The target, adenine phosphoribosyltransferase from Corynebacterium: MSEQALSTFDRAREALDKKTRYVQDFPEKGVLFEDLTPVLGDAESFVAVVDAMAEAAEKLNAEIIGGLDARGFLLGSAVAYKLGLGVLAIRKKGKLPPPVVTQEYELEYGTAALELPSEGIDIAGKNIVLIDDVLATGGTLGAARKLIESCDGHVSGYVLAIEVPGLGGRDNLGDRPVIVVRDPQ

The starting design, a 66-residue minibinder: GEEEEIEDLARALARVLLRLRRRGGLDRTPEEIEAFAFSANREQLQALLMIVYINHPEVFDEEDDQ

Here is the predicted structure of the unmutated complex.
């Protein structure tokens, strides 16, 4: 079988399937924890995942890559570098010195907030693609979109490595494209 | 059996969310937390426990039976 028979996404899905560390009964009995750390640490697998996410971000006309604090910084920065774009680091409340723009949101389990600097960034009129490793409820991504929109930026879509089934994440993100490298079967 | 396993997951989720509430990280009543945890199916419970760990690993280390 030649590599020309596999899409960029097929190679990335294979890398995720092959290198993800599965820890049974963690953090509680009956949970199968999906640890992406070995995917990020293996050069061939990391490149495959980044290539797929970059292709998706390019299809969404990204001008800036937005990475969610903290795990979205790894994949987001790599994608931005590959595309020759900047990365917008979207921080949890309290991680940036003032002045900041803040957007509160409800997590699955509580209230939190995301922040951007109110000075020194220029995202007005720009297409931003939001990147994180896991799509769950979409709450954090939705809040990041609101924050970006409050700065007159435009979120053109979301690119994730994996999706957790049953939490409604795609529906909760509304009318913007959601691209997931390995979606649930 | 399977119903017992789902109940065990729901109890685990309720337990860690009650700990998160006590630490000020969750603005819901204990009754709301219980209802939420016990209304979820197996796949949701598994995913929610993983996500709570990613964001709040400290609530899995507490000793509420000591």
């Amino acid at each position: 079988m030649s590599e020309q028979a596999l899409s960029t996404f097929d190679r990335a899905r294979e890398a995720l399937d092959k290198k993800t560390r599965y820890v049974q009964d963690f953090p509680e009995k009956g949970v199968l924890f999906e640890d992406l750390t070995p995917v990020l640490g293996d050069a061939e697998s990391f490149v495959a995942v980044v290539d797929a996410m970059a292709e998706a971000a390019e299809k969404l006309n990204a001008e800036i890559i937005g990475g969610l604090d903290a795990r979205g910084f790894l994949l987001g920065s790599a994608v931005a570098y590959k595309l020759g774009l900047g990365v917008l680091a979207i921080r949890k409340k309290g991680k940036l010195p003032p002045p900041v723009v803040t957007q509160e949101y409800e997590l699955e389990y509580g209230t939190a907030a995301l922040e951007l600097p109110s000075e020194g960034i220029d995202i007005a009129g720009k297409n931003i693609v939001l990147i994180d490793d896991v799509l769950a409820t979409g709450g954090t991504l939705g809040a990041a979109r609101k924050l970006i929109e409050s700065c007159d930026g435009h979120v053109s879509g979301y690119v994730l490595a994996i999706e957790v089934p049953g939490l409604g994440g795609r529906d909760n993100l509304g009318d913007r494209p959601v691209i997931v490298v390995r979606d649930p079967q | 059996g399977e119903e017992e396993e789902i109940e065990d997951l729901a109890r685990a989720l309720a337990r860690v969310l009650l700990r998160l509430r006590r630490r000020g990280g969750l603005d819901r009543t204990p009754e709301e937390i219980e209802a939420f945890a016990f209304s979820a199916n197996r796949e949701q419970l598994q995913a929610l426990l993983m996500i709570v760990y990613i964001n709040h690993p400290e609530v899995f280390d507490e000793e509420d039976d000591q």

The site was made mostly of target loops and strands. The binder's third helix supplied most of the contacts, lying against a largely hydrophobic surface that included target Phe26, Val31, Phe33, Val164 and Leu167. Several binder side chains gathered around target Tyr109, while target Glu28 and Arg71 brought charge to the site. All structures and binding changes described here were predicted by computation rather than observed in experiments.

## Variant 1: Ile54Leu/Asn55Asp

Ile54Leu/Asn55Asp, in the third helix, was predicted to improve binding over the starting design. Leu54 kept isoleucine's packing against target Phe33 and Arg71, and its backbone gained a hydrogen bond to that arginine. Asn55 had only grazed target Lys92, whereas Asp55 formed a salt bridge with target Arg71 and a hydrogen bond to target Tyr109. Elsewhere, binder Arg28 gained a hydrogen bond to the backbone of target Leu107. A carboxylate beside an arginine plausibly helped, but neither change was tested alone. Both were carried forward.

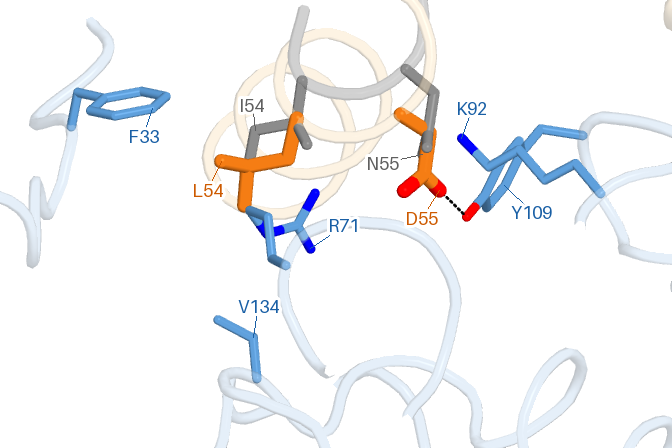
Ile54Leu/Asn55Asp near target Phe33, Arg71 and Tyr109, with old side chains in gray, new ones in orange and target residues in blue. Only one of the repeated predictions is pictured each time, with dashes for its possible hydrogen bonds; some don't hold up in repeat predictions, and the text doesn't count them.

## Variant 2: Ala47Leu

With Ala47Leu, the modelled interaction became much weaker. In the best design so far, this third-helix alanine rested against target Leu167. Leucine met target Val164 instead, while binder Leu48 lost its packing against target Leu167 and binder Arg28 lost its hydrogen bond to target Leu107. The larger side chain probably crowded the target loop, despite matching its hydrophobic character. Alanine stayed.

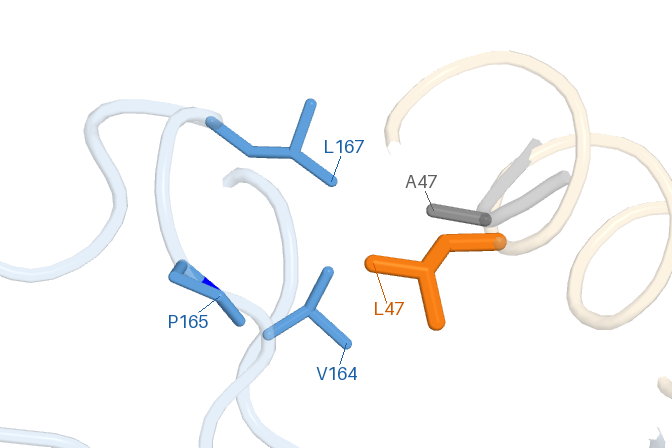
Ala47Leu beside target Val164, Pro165 and Leu167.

## Variant 3: Arg28Lys

Arg28Lys, in a binder loop, left predicted binding about the same. Arginine had made a salt bridge with target Glu106 and a hydrogen bond to the backbone of target Leu107; lysine simply lay against target Gly110. Those polar contacts apparently added little, perhaps because water competes well for such partners. The change was not kept.

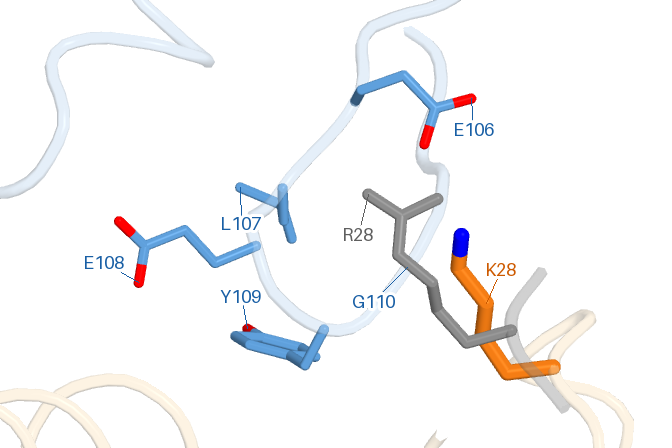
Arg28Lys with the target stretch from Glu106 to Gly110.

## Variant 4: Leu20Val

The first-helix change Leu20Val made no appreciable difference to predicted binding. Leucine had only brushed target Tyr109, and the shorter valine had no lasting target contact, so there was probably little to lose. A new backbone hydrogen bond between binder Gly25 and target Thr111 brought no evident net benefit, and Leu20 remained.

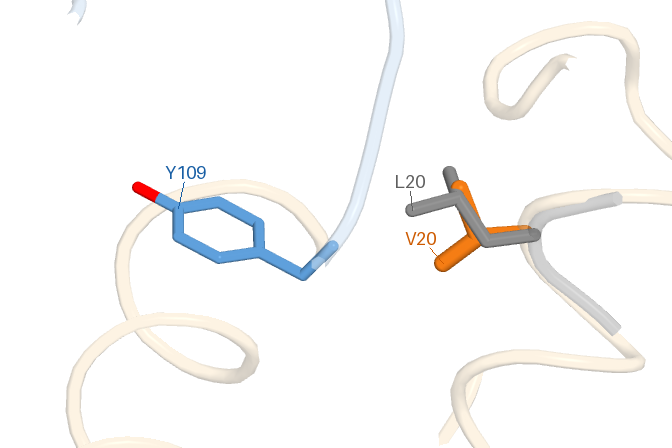
Leu20Val and target Tyr109.

## Variant 5: Ala47Val

Ala47Val gave a poorer predicted binder and was set aside. Valine preserved alanine's contact with target Leu167 and added one with target Val164, so touching more residues did not mean fitting better. The penalty was milder than with leucine, suggesting that side-chain bulk was the difficulty, although valine's low preference for helices may also have contributed.

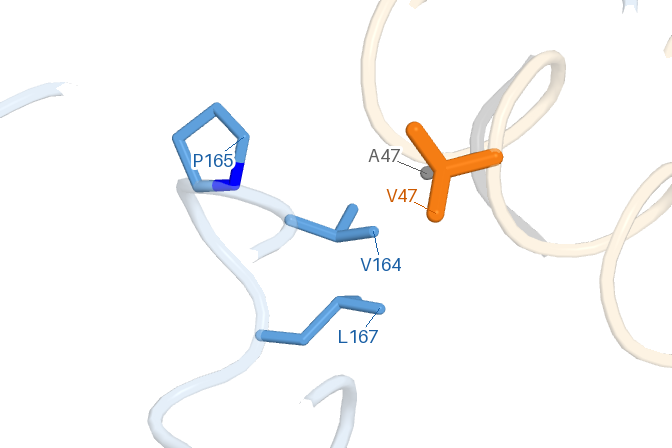
Ala47Val alongside target Val164, Pro165 and Leu167.

## Variant 6: Leu20Phe/Glu43Ser

The modelled interaction was essentially unchanged by Leu20Phe/Glu43Ser. Despite its larger ring, Phe20 only skimmed target Tyr109, as leucine had. At position 43 in the third helix, neither glutamate nor serine held a steady target contact. Binder Arg28 lost its hydrogen bond to target Leu107, again without obvious cost. Neither change was adopted.

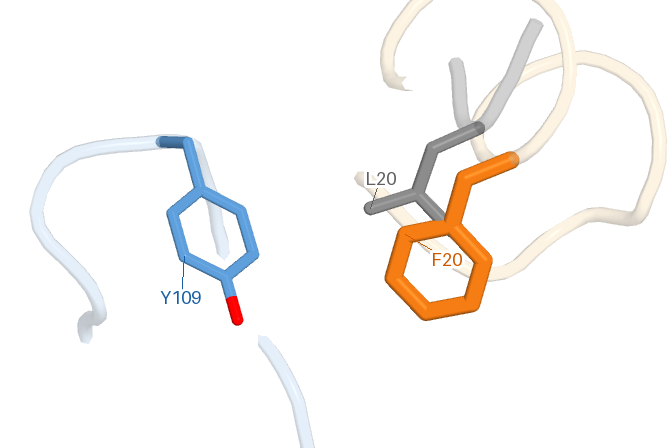
Leu20Phe with target Tyr109.

## Variant 7: Leu17Arg/Phe60Trp

Leu17Arg/Phe60Trp was predicted to bind about as well as the best design so far. In the first helix, Arg17 retained leucine's packing against target Tyr109 and added a hydrogen bond to the backbone of target Glu108. In the fourth, Trp60 still lay against target Pro27 but exchanged phenylalanine's packing against target Glu28 for a hydrogen bond. The new bonds may merely have repaid the cost of stripping water from polar groups. The pair was not kept.

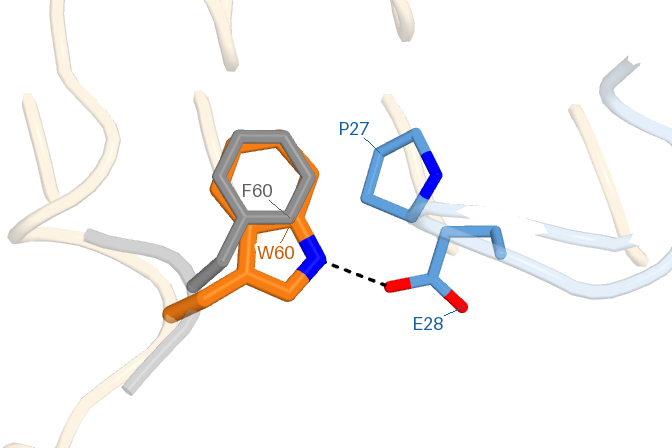
Phe60Trp next to target Pro27 and Glu28.

## Variant 8: Arg15Lys/Leu54Tyr

Together, Arg15Lys/Leu54Tyr were predicted to impair binding severely. Lys15, in the first helix, preserved arginine's salt bridge with target Glu28. Tyr54 still contacted target Phe33 and Arg71, but lost the backbone hydrogen bond to that arginine and bonded instead to the backbone of target Glu34. The ring may have been too large for the space leucine occupied, though the lysine could not be ruled out as a cause. Both changes were dropped.

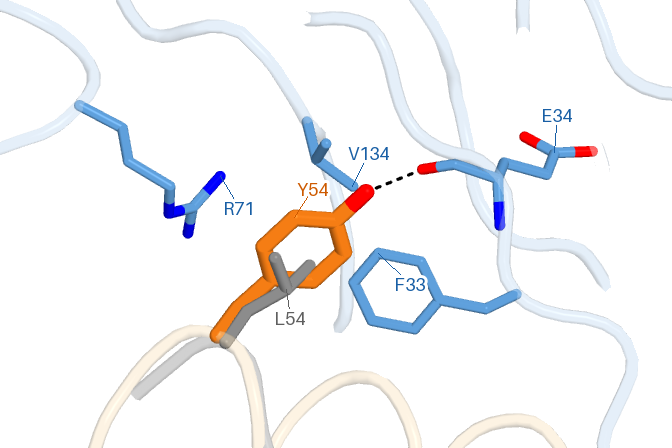
Leu54Tyr among target Phe33, Glu34, Arg71 and Val134.

## Variant 9: Leu49Lys

Leu49Lys produced a far poorer predicted binder. From the third helix, leucine had packed against target Glu28 and Val31, whereas the lysine could not be placed reliably, leaving no new contacts to interpret. A nearby glutamate might seem to invite a positive charge, but the result suggested that nonpolar packing mattered more here. Leucine was retained.

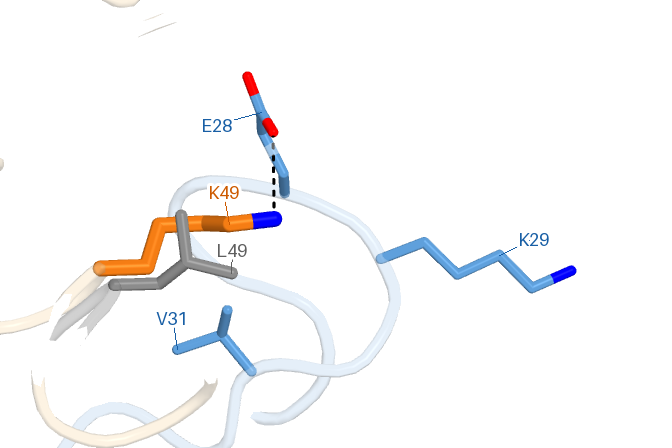
Leu49Lys with target Glu28, Lys29 and Val31.

## Variant 10: Ala47Gly

Ala47Gly was predicted to boost binding. Alanine's contact with target Leu167 disappeared, and glycine made only glancing contact with target Val164. Elsewhere, binder Gly25 gained backbone hydrogen bonding to target Thr111, although binder Asp27 came close to the like-charged target Glu106. Glycine usually destabilizes a helix, yet the preference here followed size: glycine, then alanine, valine and leucine. Removing the methyl group probably let the binder settle more comfortably. Gly47 joined the best design so far.

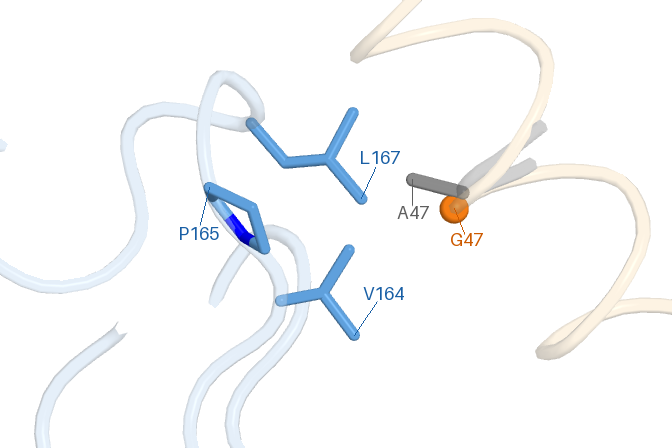
Ala47Gly facing target Val164, Pro165 and Leu167.

## Variant 11: Glu43Gln

Predicted binding held steady with Glu43Gln. Binder Glu43 by now rested against target Pro165, and glutamine, similar in shape but neutral, did likewise. Binder Arg28 lost its packing against target Glu106. The charge at position 43 seemed unimportant, and glutamate stayed.

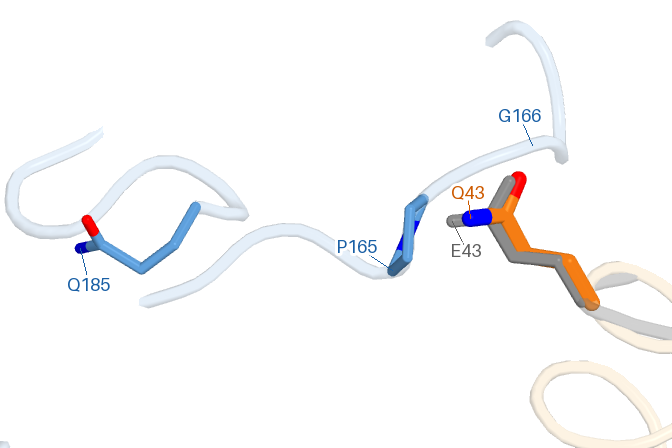
Glu43Gln near target Pro165, Gly166 and Gln185.

## Variant 12: Met50Ile/Ile51Ala

The modelled interaction grew stronger with Met50Ile/Ile51Ala, both in the third helix. Met50 had contacted target Phe33 and Glu34; Ile50 lay against the wholly hydrophobic pair of target Val31 and Phe33. Ile51 had touched target Tyr109, Ala136 and Val164, while Ala51 kept only the tyrosine.

Binder Leu54 also reached target Val134, and binder Asp55 regained a hydrogen bond to target Tyr109. In the binder loop, Gly25 lost part of its hydrogen bonding to target Thr111, Arg28 no longer packed against target Glu106, and Asp27 moved away from that like charge. Less bulk may have allowed a snugger fit, but the two contributions could not be separated. Both changes were carried forward.

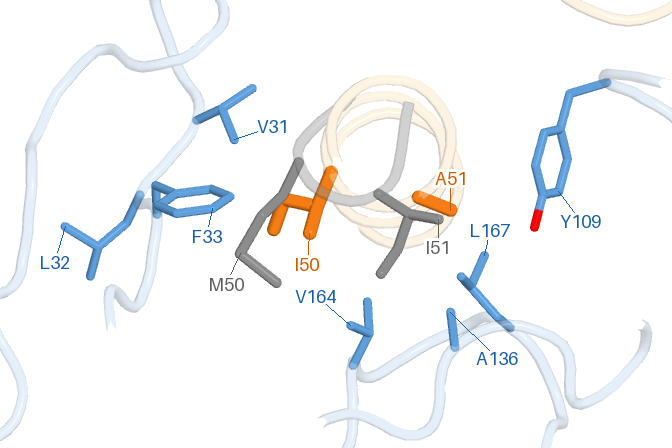
Met50Ile/Ile51Ala with target Val31, Phe33, Tyr109, Ala136 and Val164.

## Variant 13: Gly25Thr/Leu26Arg

Gly25Thr/Leu26Arg was neither a better nor a poorer predicted binder. Thr25 gave up glycine's backbone hydrogen bond with target Thr111 and scarcely reached target Gly110. Arg26 lost leucine's packing against target Tyr109 and Gly110 and found no steady partner. Meanwhile, binder Arg28 bonded to the backbone of target Glu108 and binder His56 met target Tyr109, possibly offsetting these losses. The loop was left as it was.

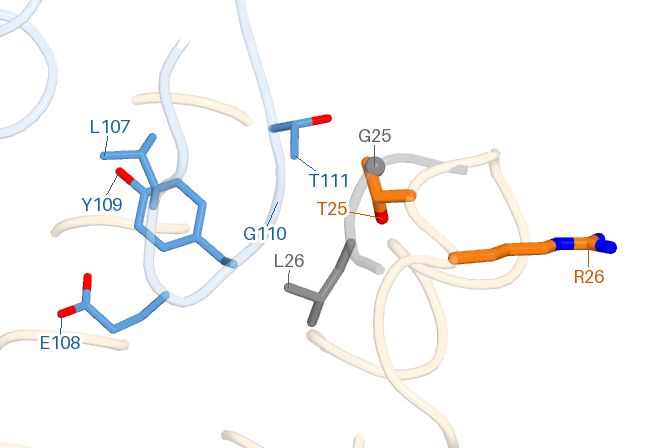
Gly25Thr/Leu26Arg along target Leu107 through Thr111.

## Variant 14: Leu48Tyr

Leu48Tyr, in the third helix, had little effect on the modelled interaction. Tyrosine maintained leucine's contact with target Leu167 and extended to target Glu108 and Tyr109. There appeared to be room for a ring, but the contacts did not explain why the extra packing earned nothing. Leu48 remained.

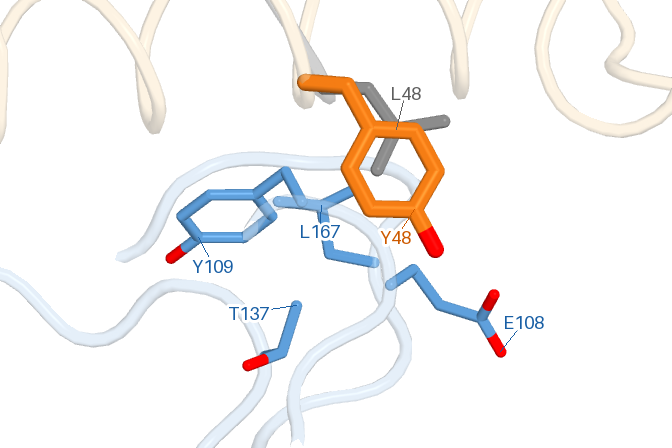
Leu48Tyr amid target Glu108, Tyr109, Thr137 and Leu167.

## Variant 15: Arg28Lys/Leu54Met

With Arg28Lys/Leu54Met, predicted binding stayed roughly level. Binder Arg28 had been in only marginal contact with target residues 106 to 108, whereas lysine formed a salt bridge with target Glu106. Met54 kept leucine's packing against target Phe33 and Val134 but lost target Arg71. A gain and a loss may have cancelled, or both may have been small, as the earlier lysine result suggested. Neither change was kept.

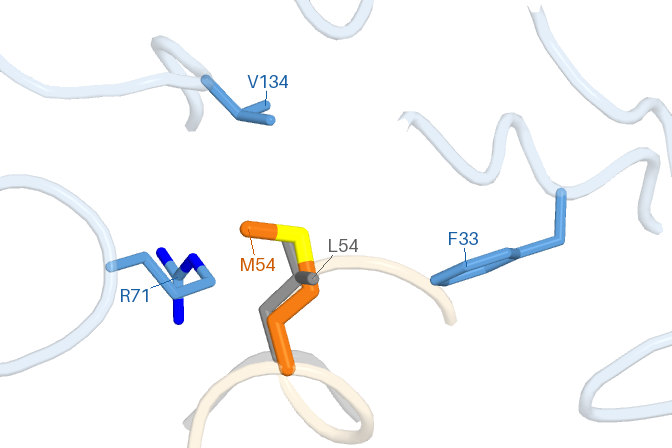
Leu54Met beside target Phe33, Arg71 and Val134.

## Variant 16: Leu20Lys/Tyr53Arg

Leu20Lys/Tyr53Arg was predicted to leave binding much as it was. Where Leu20 had grazed target Tyr109 and Gly110, lysine packed against the tyrosine and hydrogen-bonded to its backbone. Arg53 preserved the contacts of binder Tyr53 with target Phe26, Pro27 and Phe33, plausibly because its flat guanidinium group can also lie against rings. Binder Arg28 bonded to the backbone of target Glu108 and binder His56 met target Tyr109, while binder Gly25 lost its bond to target Thr111. The pair was not adopted.

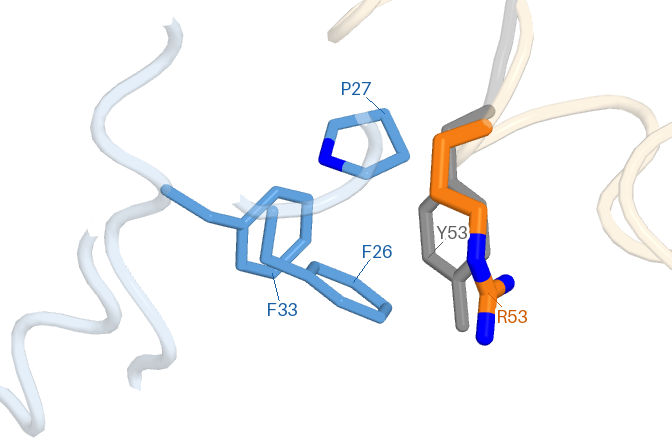
Tyr53Arg with target Phe26, Pro27 and Phe33.

## The resulting design

The best design overall: GEEEEIEDLARALARVLLRLRRRGGLDRTPEEIEAFAFSANREQLQGLLIAVYLDHPEVFDEEDDQ

It carried Ala47Gly/Met50Ile/Ile51Ala/Ile54Leu/Asn55Asp, all in the third helix. It was a far better predicted binder than the starting design, and its interface was modelled with confidence.

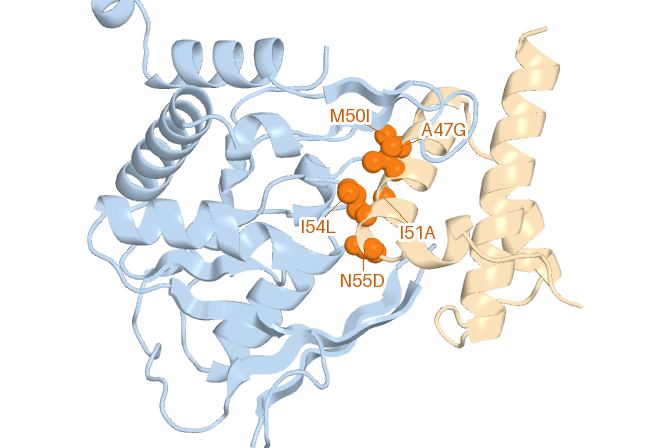
The whole final complex, with the target in pale blue, the binder in pale orange and side chains that differ from the start as orange spheres.

Against this target, the predictions favored a closely fitting third helix with glycine at binder position 47. Nonpolar binder residues Leu49, Ile50 and Leu54 covered target Val31, Phe33 and Val134, while binder Leu17, Ala51 and Val52 surrounded target Tyr109. Ile50 with a small Ala51, and Leu54 with an acidic, hydrogen-bonding Asp55, were favored as pairs. Binder Arg15, Tyr53 and Phe60 held the target loop from Phe26 to Glu28, suggesting a positive charge for its glutamate and flat side chains for its rings.

Binder positions 20, 25, 26, 28, 43 and 48 tolerated the changes tried without predicted gain. The predictions argued against bulk at position 47, lysine in place of the hydrophobic Leu49, and tyrosine at 54 combined with lysine at 15.